Student: The target is a bacterial plasmid stabilization system protein: MLPLSLSRAAVRFLDTLPPRQFRQVARRIIMLMADPRPADAERLRGYEYSRVTVGEYRVIFDIRDDVLCVVAIGERNDDEVYRRLMRR
The starting minibinder is: MAKKKKKSGDIFSLDDLAKELKAGGESPDMEELEDLLAKIIRKAIRNGLSEEGWKKIAKLIDLLMSDTEEGKEKLKKLLAILIPEVEEEEQ

Modelled complex:
């Protein structure tokens, strides 16, 4: 199981979620710590990031130095999350 | 313990709940357990947690989702063990 690192943006997004949605997303992240390359993960085009879908949400992550790095979390249809990430 | 210092509508402090679970008193309902689990996970993210601690959190989530009598009993026991681990002092 990999150690976890969450970006400040990911932490802020998690803080907005009601408890049910929060535990749903948190559970998926913990599963990623145990299996960081799940079959349903999609690689983001042009980047080394991957994403998984959790209900109405997406978790964007990377693995660096054997650490699961959650770079961003947002709603499936929220282009703002992806635009901020892609801007670099 | 003084009346809880609420932080965004928490019902009980983690310390109070751990004591209730150990004493075998009135158990929280499912809404309270969901709130408590979210609080524990947020503390684990901020303070860090061992691999075994994260496995316990994953088990807690699965037990909460099962909504069975056996699952509730196991959930209470794991919460009592896990709360001190996420409250571990850095100060």
């Amino acid at each position: 199981m990999l150690p976890l690192s969450l970006s400040r943006a990911a932490v802020r997004f998690l803080d907005t979620l009601p408890p049910r949605q929060f535990r749903q997303v948190a559970r998926r992240i913990i599963m990623l710590m145990a299996d960081p390359r799940p079959a349903d993960a999609e690689r983001l085009r042009g980047y080394e990031y991957s994403r998984v879908t959790v209900g109405e949400y997406r978790v964007i992550f990377d693995i660096r130095d054997d650490v699961l790095c959650v770079v961003a979390i947002g709603e499936r249809n929220d282009d703002e999350v992806y635009r901020r990430l892609m801007r670099r | 313990m003084a009346k809880k210092k609420k932080k965004s509508g928490d019902i009980f402090s983690l310390d109070d709940l751990a004591k209730e679970l150990k004493a075998g008193g009135e158990s929280p309902d499912m809404e309270e357990l969901e709130d408590l689990l979210a609080k524990i996970i947020r503390k684990a993210i901020r303070n860090g947690l061992s691999e075994e601690g994260w496995k316990k959190i994953a088990k807690l989530i699965d037990l909460l989702m099962s909504d069975t009598e056996e699952g509730k009993e196991k959930l209470k026991k794991l919460l009592a063990i896990l709360i001190p681990e996420v409250e571990e002092e850095e100060q």

Tutor: All structures and binding outcomes here are computed, not measured.

Student: In the binder's third helix, Leu64 packs against target Arg23; in its second, Ile41 meets target Phe22 and Ala26. Do Ile41Gln and Leu64Arg make it a weaker binder?

Tutor: Yes, much weaker, by prediction, with no reliable pose. Glutamine may suit that greasy patch poorly, and the arginines may repel.

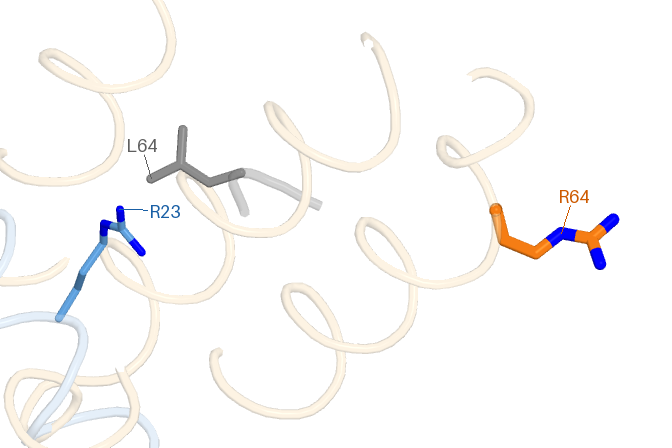
Leu64Arg overlaid on the earlier pose near target Arg23, with the old side chain gray, the new orange and target residues blue. In every panel, a dashed line is a polar contact in that particular model; the description keeps to bonds found in a majority of the models.

Student: Binder Ala58 grazes target Ile30, and Asp62 salt-bridges target Arg27. How would you classify binding after Ala58Val and Asp62Tyr?

Tutor: Sharply decreased in the model, with no dependable placement. Losing the charge pair could be responsible, as could valine's bulk.

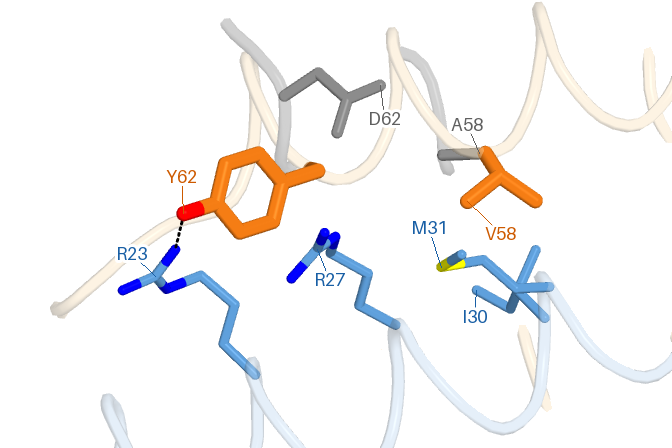
Asp62Tyr and Ala58Val near target Arg27 and Ile30.

Student: Gain, loss or no change from Glu34Gln, Arg42Leu and Asp62Tyr? The originals pair with target Arg20 and Arg23, Asp15, and Arg27, respectively.

Tutor: A large predicted loss, and the pose is uncertain. Neutralizing all these positions probably removes too much electrostatic attraction.

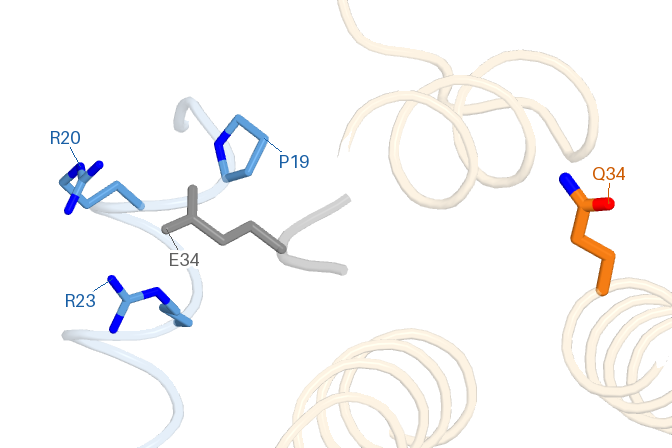
Glu34Gln overlaid on the earlier pose near target Arg20 and Arg23.

Student: Binder Glu51 rests on target Met1, and Asp62 pairs with target Arg27. Could Glu51Asp and Asp62Gly cost some grip?

Tutor: Yes, the predicted grip loosens, without a trustworthy pose. Aspartate has less reach, while glycine drops the charge and may destabilize the helix.

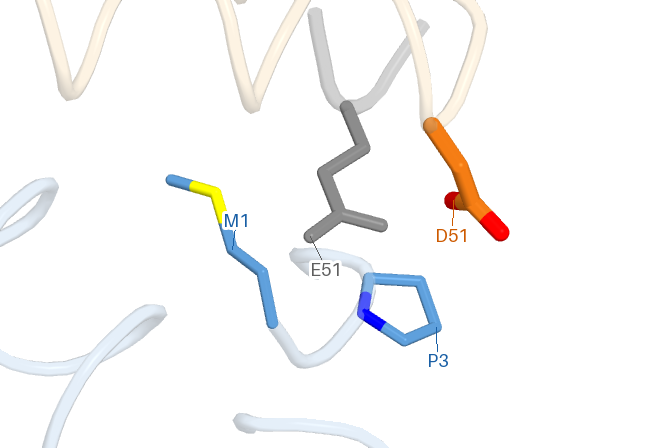
Glu51Asp near target Met1 and Pro3.

Student: Binder Ala38 touches target Phe22; Glu88, in a loop, has no lasting contact. Do Ala38Thr and Glu88Lys weaken or strengthen binding?

Tutor: They strengthen predicted binding, and this becomes the current lead. Thr38 keeps Phe22 and hydrogen-bonds to target Arg23, while binder Ile45 also reaches Phe22. Lys88 stays unengaged, so threonine's combined methyl and hydroxyl are the likelier, though unproven, explanation.

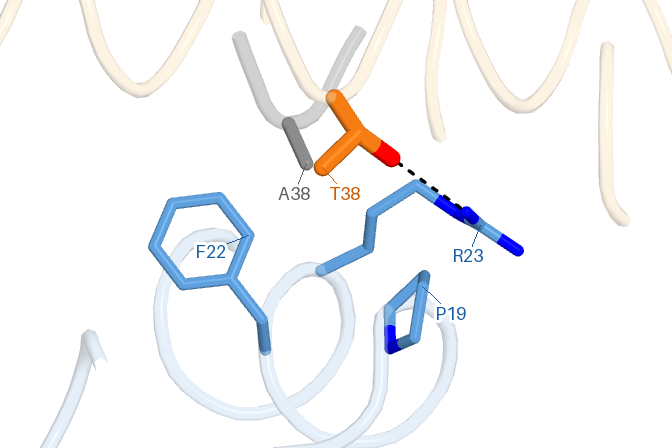
Ala38Thr near target Pro19, Phe22 and Arg23.

Student: Binder Glu51 lies against target Met1, and Ile61 against target Arg27. After Glu51Lys and Ile61Ser, does it attach better?

Tutor: No, it is predicted to attach less well. Both contacts persist and others appear, so contacts alone don't explain it. Perhaps serine covers arginine's hydrocarbon stem poorly.

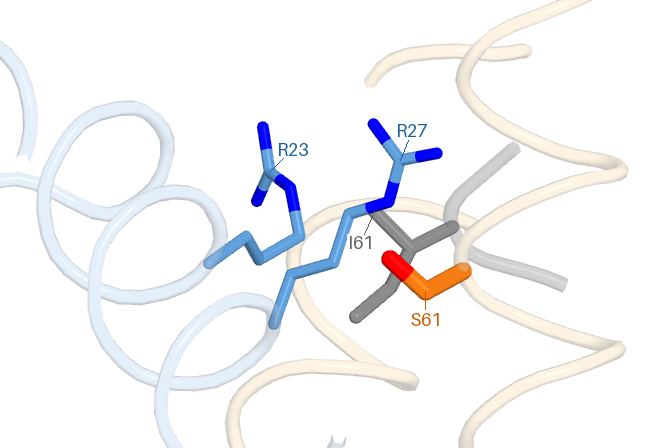
Ile61Ser near target Arg23 and Arg27.

Student: Binder Glu34 pairs with target Arg23, Arg42 meets target Asp15 and Phe22, and Glu51 touches target Met1. Do Glu34Leu, Arg42Glu and Glu51Met make a weaker binder?

Tutor: Yes, weaker in the model, and the pose shifts. Leu34 and Glu42 lose steady contact, while Met51 meets target Ala34. The missing salt bridges probably helped orient the second helix.

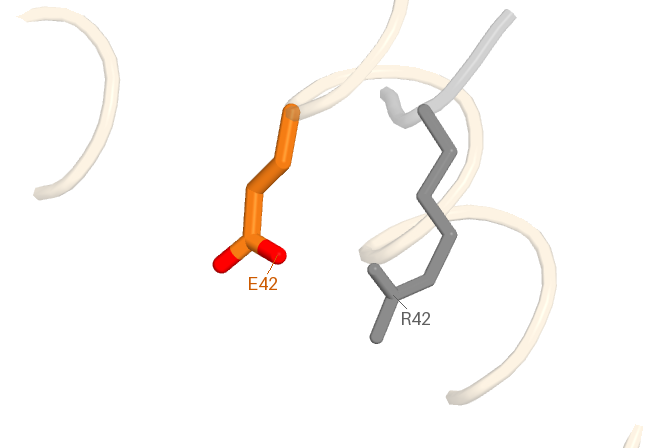
Arg42Glu, with the old binder overlaid on the new pose and no target residue close enough to draw.

Student: Binder Ala58 skims target Ile30, and Ile61 leans on target Arg27. With Ala58Arg and Ile61Val, is binding increased, decreased or unchanged?

Tutor: Decreased, as computed. Arg58 packs against Ile30 and Val61 keeps Arg27, but binder Asp62 loses its bridge, and Leu37 and Leu64 leave target Arg23. Added bulk and positive charge may disturb this basic surface.

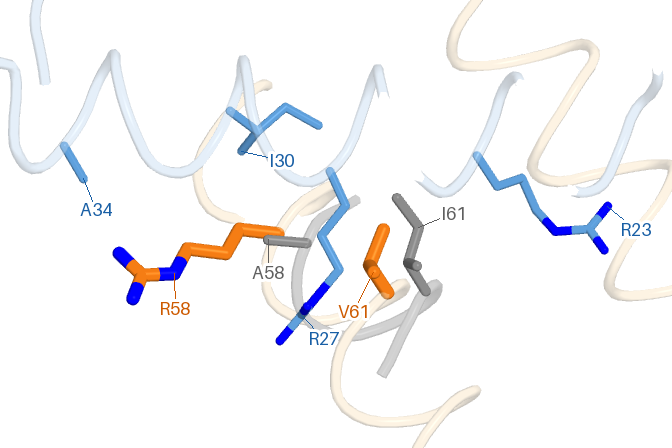
Ala58Arg and Ile61Val near target Arg23, Arg27 and Ile30.

Student: Gain or loss from Ile41Thr and Ile61Val, where the isoleucines touch target Phe22 and Arg27, respectively?

Tutor: A predicted loss. Both contacts survive, and binder Arg46 gains a bridge to target Asp15. Contacts leave this unexplained, though smaller side chains may bury less surface.

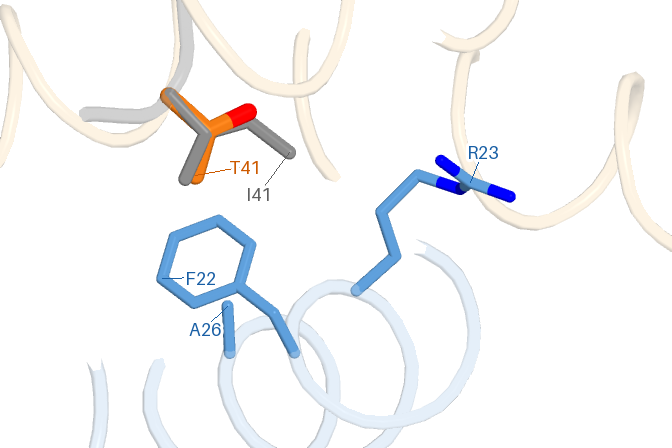
Ile41Thr near target Phe22 and Ala26.

Student: Binder Arg42 engages target Asp15 and Phe22, Ile57 target Ile30, and Asp62 target Arg27. Could Arg42Glu, Ile57Leu and Asp62Gln cost grip?

Tutor: Yes, the modelled grip loosens greatly, leaving no credible pose. Glu42 could repel Asp15, and glutamine cannot replace a salt bridge.

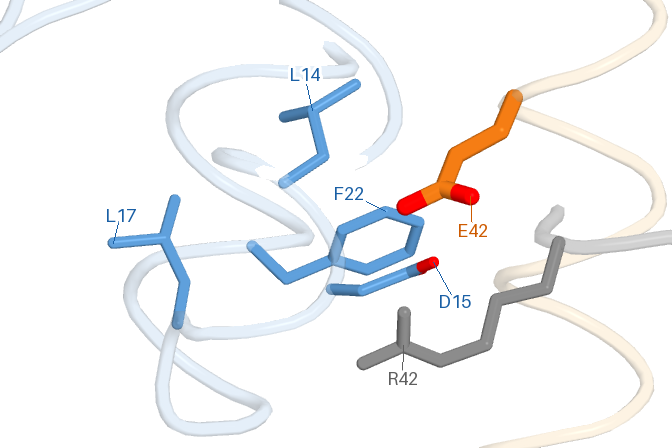
Arg42Glu overlaid on the earlier pose near target Asp15 and Phe22.

Student: Binder Leu37 contacts target Arg23, Ile45 target Leu6 and Phe22, and Asp62 target Arg27. Do Leu37Pro, Ile45Leu and Asp62Val weaken or strengthen binding?

Tutor: They greatly weaken predicted binding, and placement is unreliable. Proline may disrupt the second helix, and the Asp62 bridge goes too, so Ile45Leu cannot be judged alone.

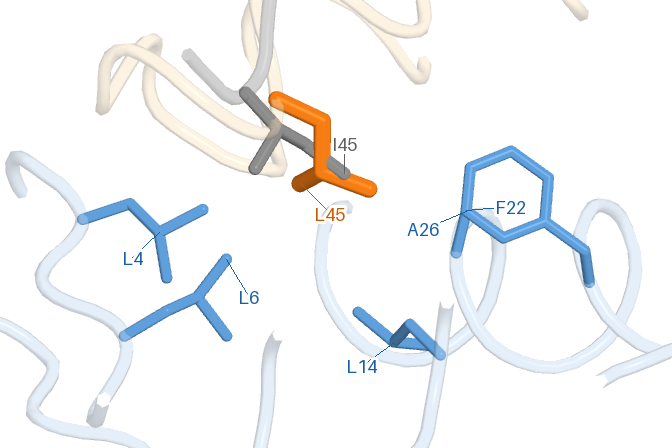
Ile45Leu overlaid on the earlier pose near target Leu6 and Phe22.

Student: Binder Ile41, Ile57 and Asp62 meet target Phe22, Ile30 and Arg27, respectively. Is attachment better after Ile41Leu, Ile57Glu and Asp62Glu?

Tutor: No, the prediction is far worse, with no settled pose. Putting a charge against Ile30 is a plausible cause, though the conservative swaps could also spoil the fit.

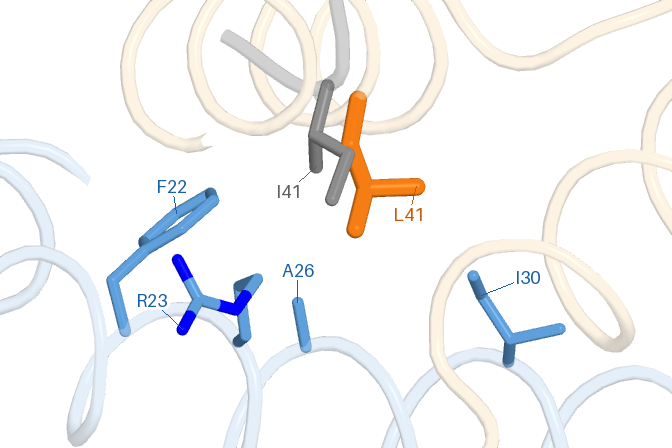
Ile41Leu near target Phe22, Ala26 and Ile30.

Student: Binder Phe12 and Leu14, in the first helix, lack steady target contacts; Leu37 lies against target Arg23. Do Phe12Ala, Leu14Met and Leu37Glu make a weaker binder?

Tutor: No, a stronger one by prediction, and it becomes the current lead. Glu37 keeps Arg23 and, with binder Glu34, bridges to target Arg27. Binder Asp62 loses that bridge, and Glu51 and Ile57 lose packing. Glutamate probably suits the neighboring arginines, although the other mutations, still out of contact, may contribute.

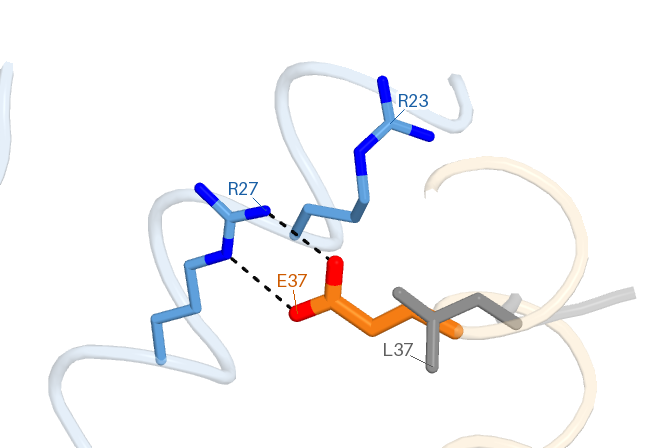
Leu37Glu near target Arg23 and Arg27.

Student: Binder Glu34 pairs with target Arg23 and Arg27, Ile57 brushes target Ile30, and Ile61 covers Arg27 and Ile30. How do you classify Glu34Tyr, Ile57His and Ile61Asp?

Tutor: Predicted binding is greatly decreased, with no convincing pose. Losing both charge pairing and nonpolar cover is the likely reason.

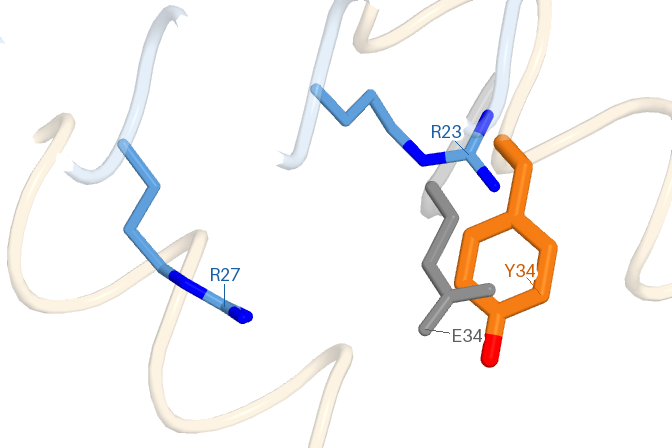
Glu34Tyr near target Arg23 and Arg27.

Student: Binder Ile41 touches target Phe22, Ala26 and Ile30; Ile61 touches target Arg27 and Ile30. Arg42 meets target Asp15, Phe22 and the Leu14 and Leu17 backbone. Gain or loss from Ile41Val, Arg42Lys and Ile61His?

Tutor: A large computed loss. Val41 and Lys42 retain only Phe22, His61 only Arg27, and the binder's glutamate bridges to Arg27 vanish. Lysine keeps the charge but apparently cannot reproduce arginine's hydrogen-bond network.

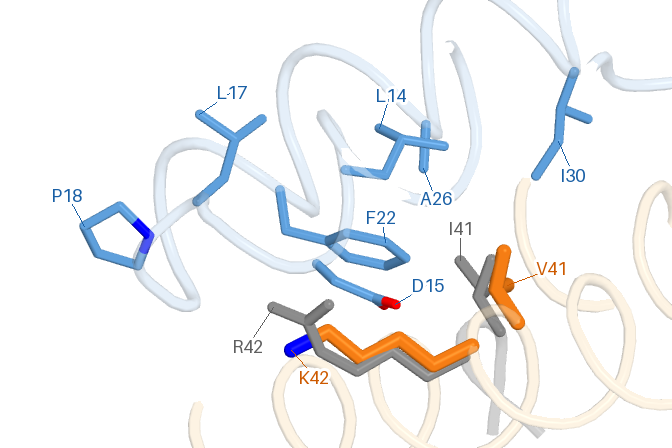
Arg42Lys and Ile41Val near target Leu14, Asp15, Leu17 and Phe22.

Student: Binder Glu51 grazes target Met1, Lys55 packs against it, and Asp67, in a loop, has no steady contact. Could Glu51Val, Lys55Ala and Asp67Asn cost grip?

Tutor: No, the predicted grip tightens, and this becomes the current lead. Val51 packs against target Met1 and Pro3, Ala55 only brushes Met1, and Asn67 stays unengaged. Binder Ile61 loses target Ile30. Valine plausibly suits the nonpolar N-terminus, but its contribution isn't isolated.

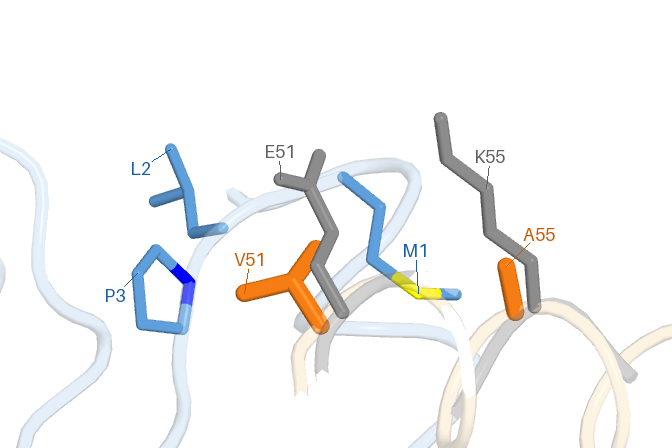
Glu51Val and Lys55Ala near target Met1 and Pro3.

Student: Binder Glu34 pairs with target Arg23, Ile45 contacts target Leu6, Val11 and Phe22, and Met65 skims target Arg27. Do Glu34Ala, Ile45Phe and Met65Asp weaken or strengthen binding?

Tutor: They weaken it greatly in the model. Phe45 reaches further, including target Leu4, Leu14 and Ile29, and Asp65 bridges to Arg27. However, Ala34 scarcely meets Arg23, and binder Ile41 loses target Ala26. The lost salt bridge, or crowding by phenylalanine, may outweigh the additions.

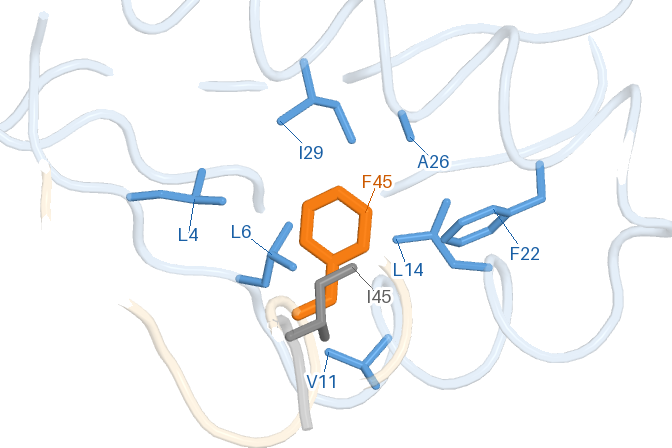
Ile45Phe near target Leu4, Leu6, Leu14, Phe22 and Ile29.

Student: Which design is best overall, and what does this target want?

Tutor: The best carries Ala38Thr, Glu88Lys, Phe12Ala, Leu14Met, Leu37Glu, Glu51Val, Lys55Ala and Asp67Asn. It has a confident modelled interface and is predicted to bind far better than the start: MAKKKKKSGDIASMDDLAKELKAGGESPDMEELEDLETKIIRKAIRNGLSVEGWAKIAKLIDLLMSNTEEGKEKLKKLLAILIPEVEKEEQ

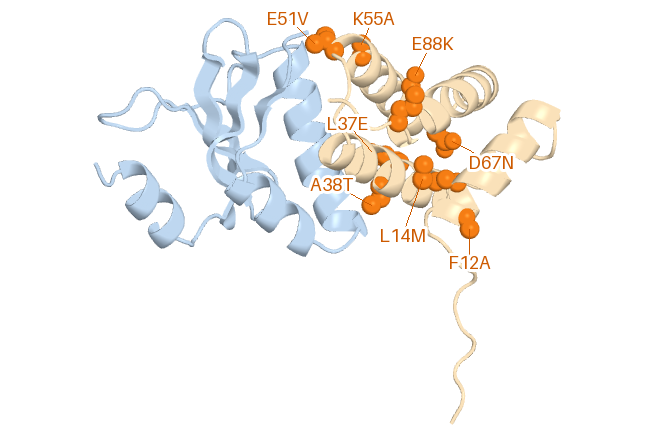
The final complex, target pale blue and binder pale orange, with mutated side chains as orange spheres.

Tutor: The predictions favor charge pairing around a nonpolar center. On the binder's second helix, that means Glu34 and Glu37 facing target Arg23 and Arg27, Thr38 between target Phe22 and Arg23, and Arg42 reaching target Asp15 and the nearby backbone. Ile41 and Ile45 cover the target's Phe22 patch. On the third helix, they favor nonpolar Val51 at target Met1 and Pro3, Trp54 against target Leu4, Ile30 and Met33, and Ile61 along target Arg27.

They disfavor removing the charge at binder position 34, replacing Arg42, shrinking Ile41 or Ile61 or making them polar, and putting proline mid-helix. Every step replacing binder Asp62 also fares worse, though the best design does without its bridge. Because mutations come in groups, each single-position preference remains an inference.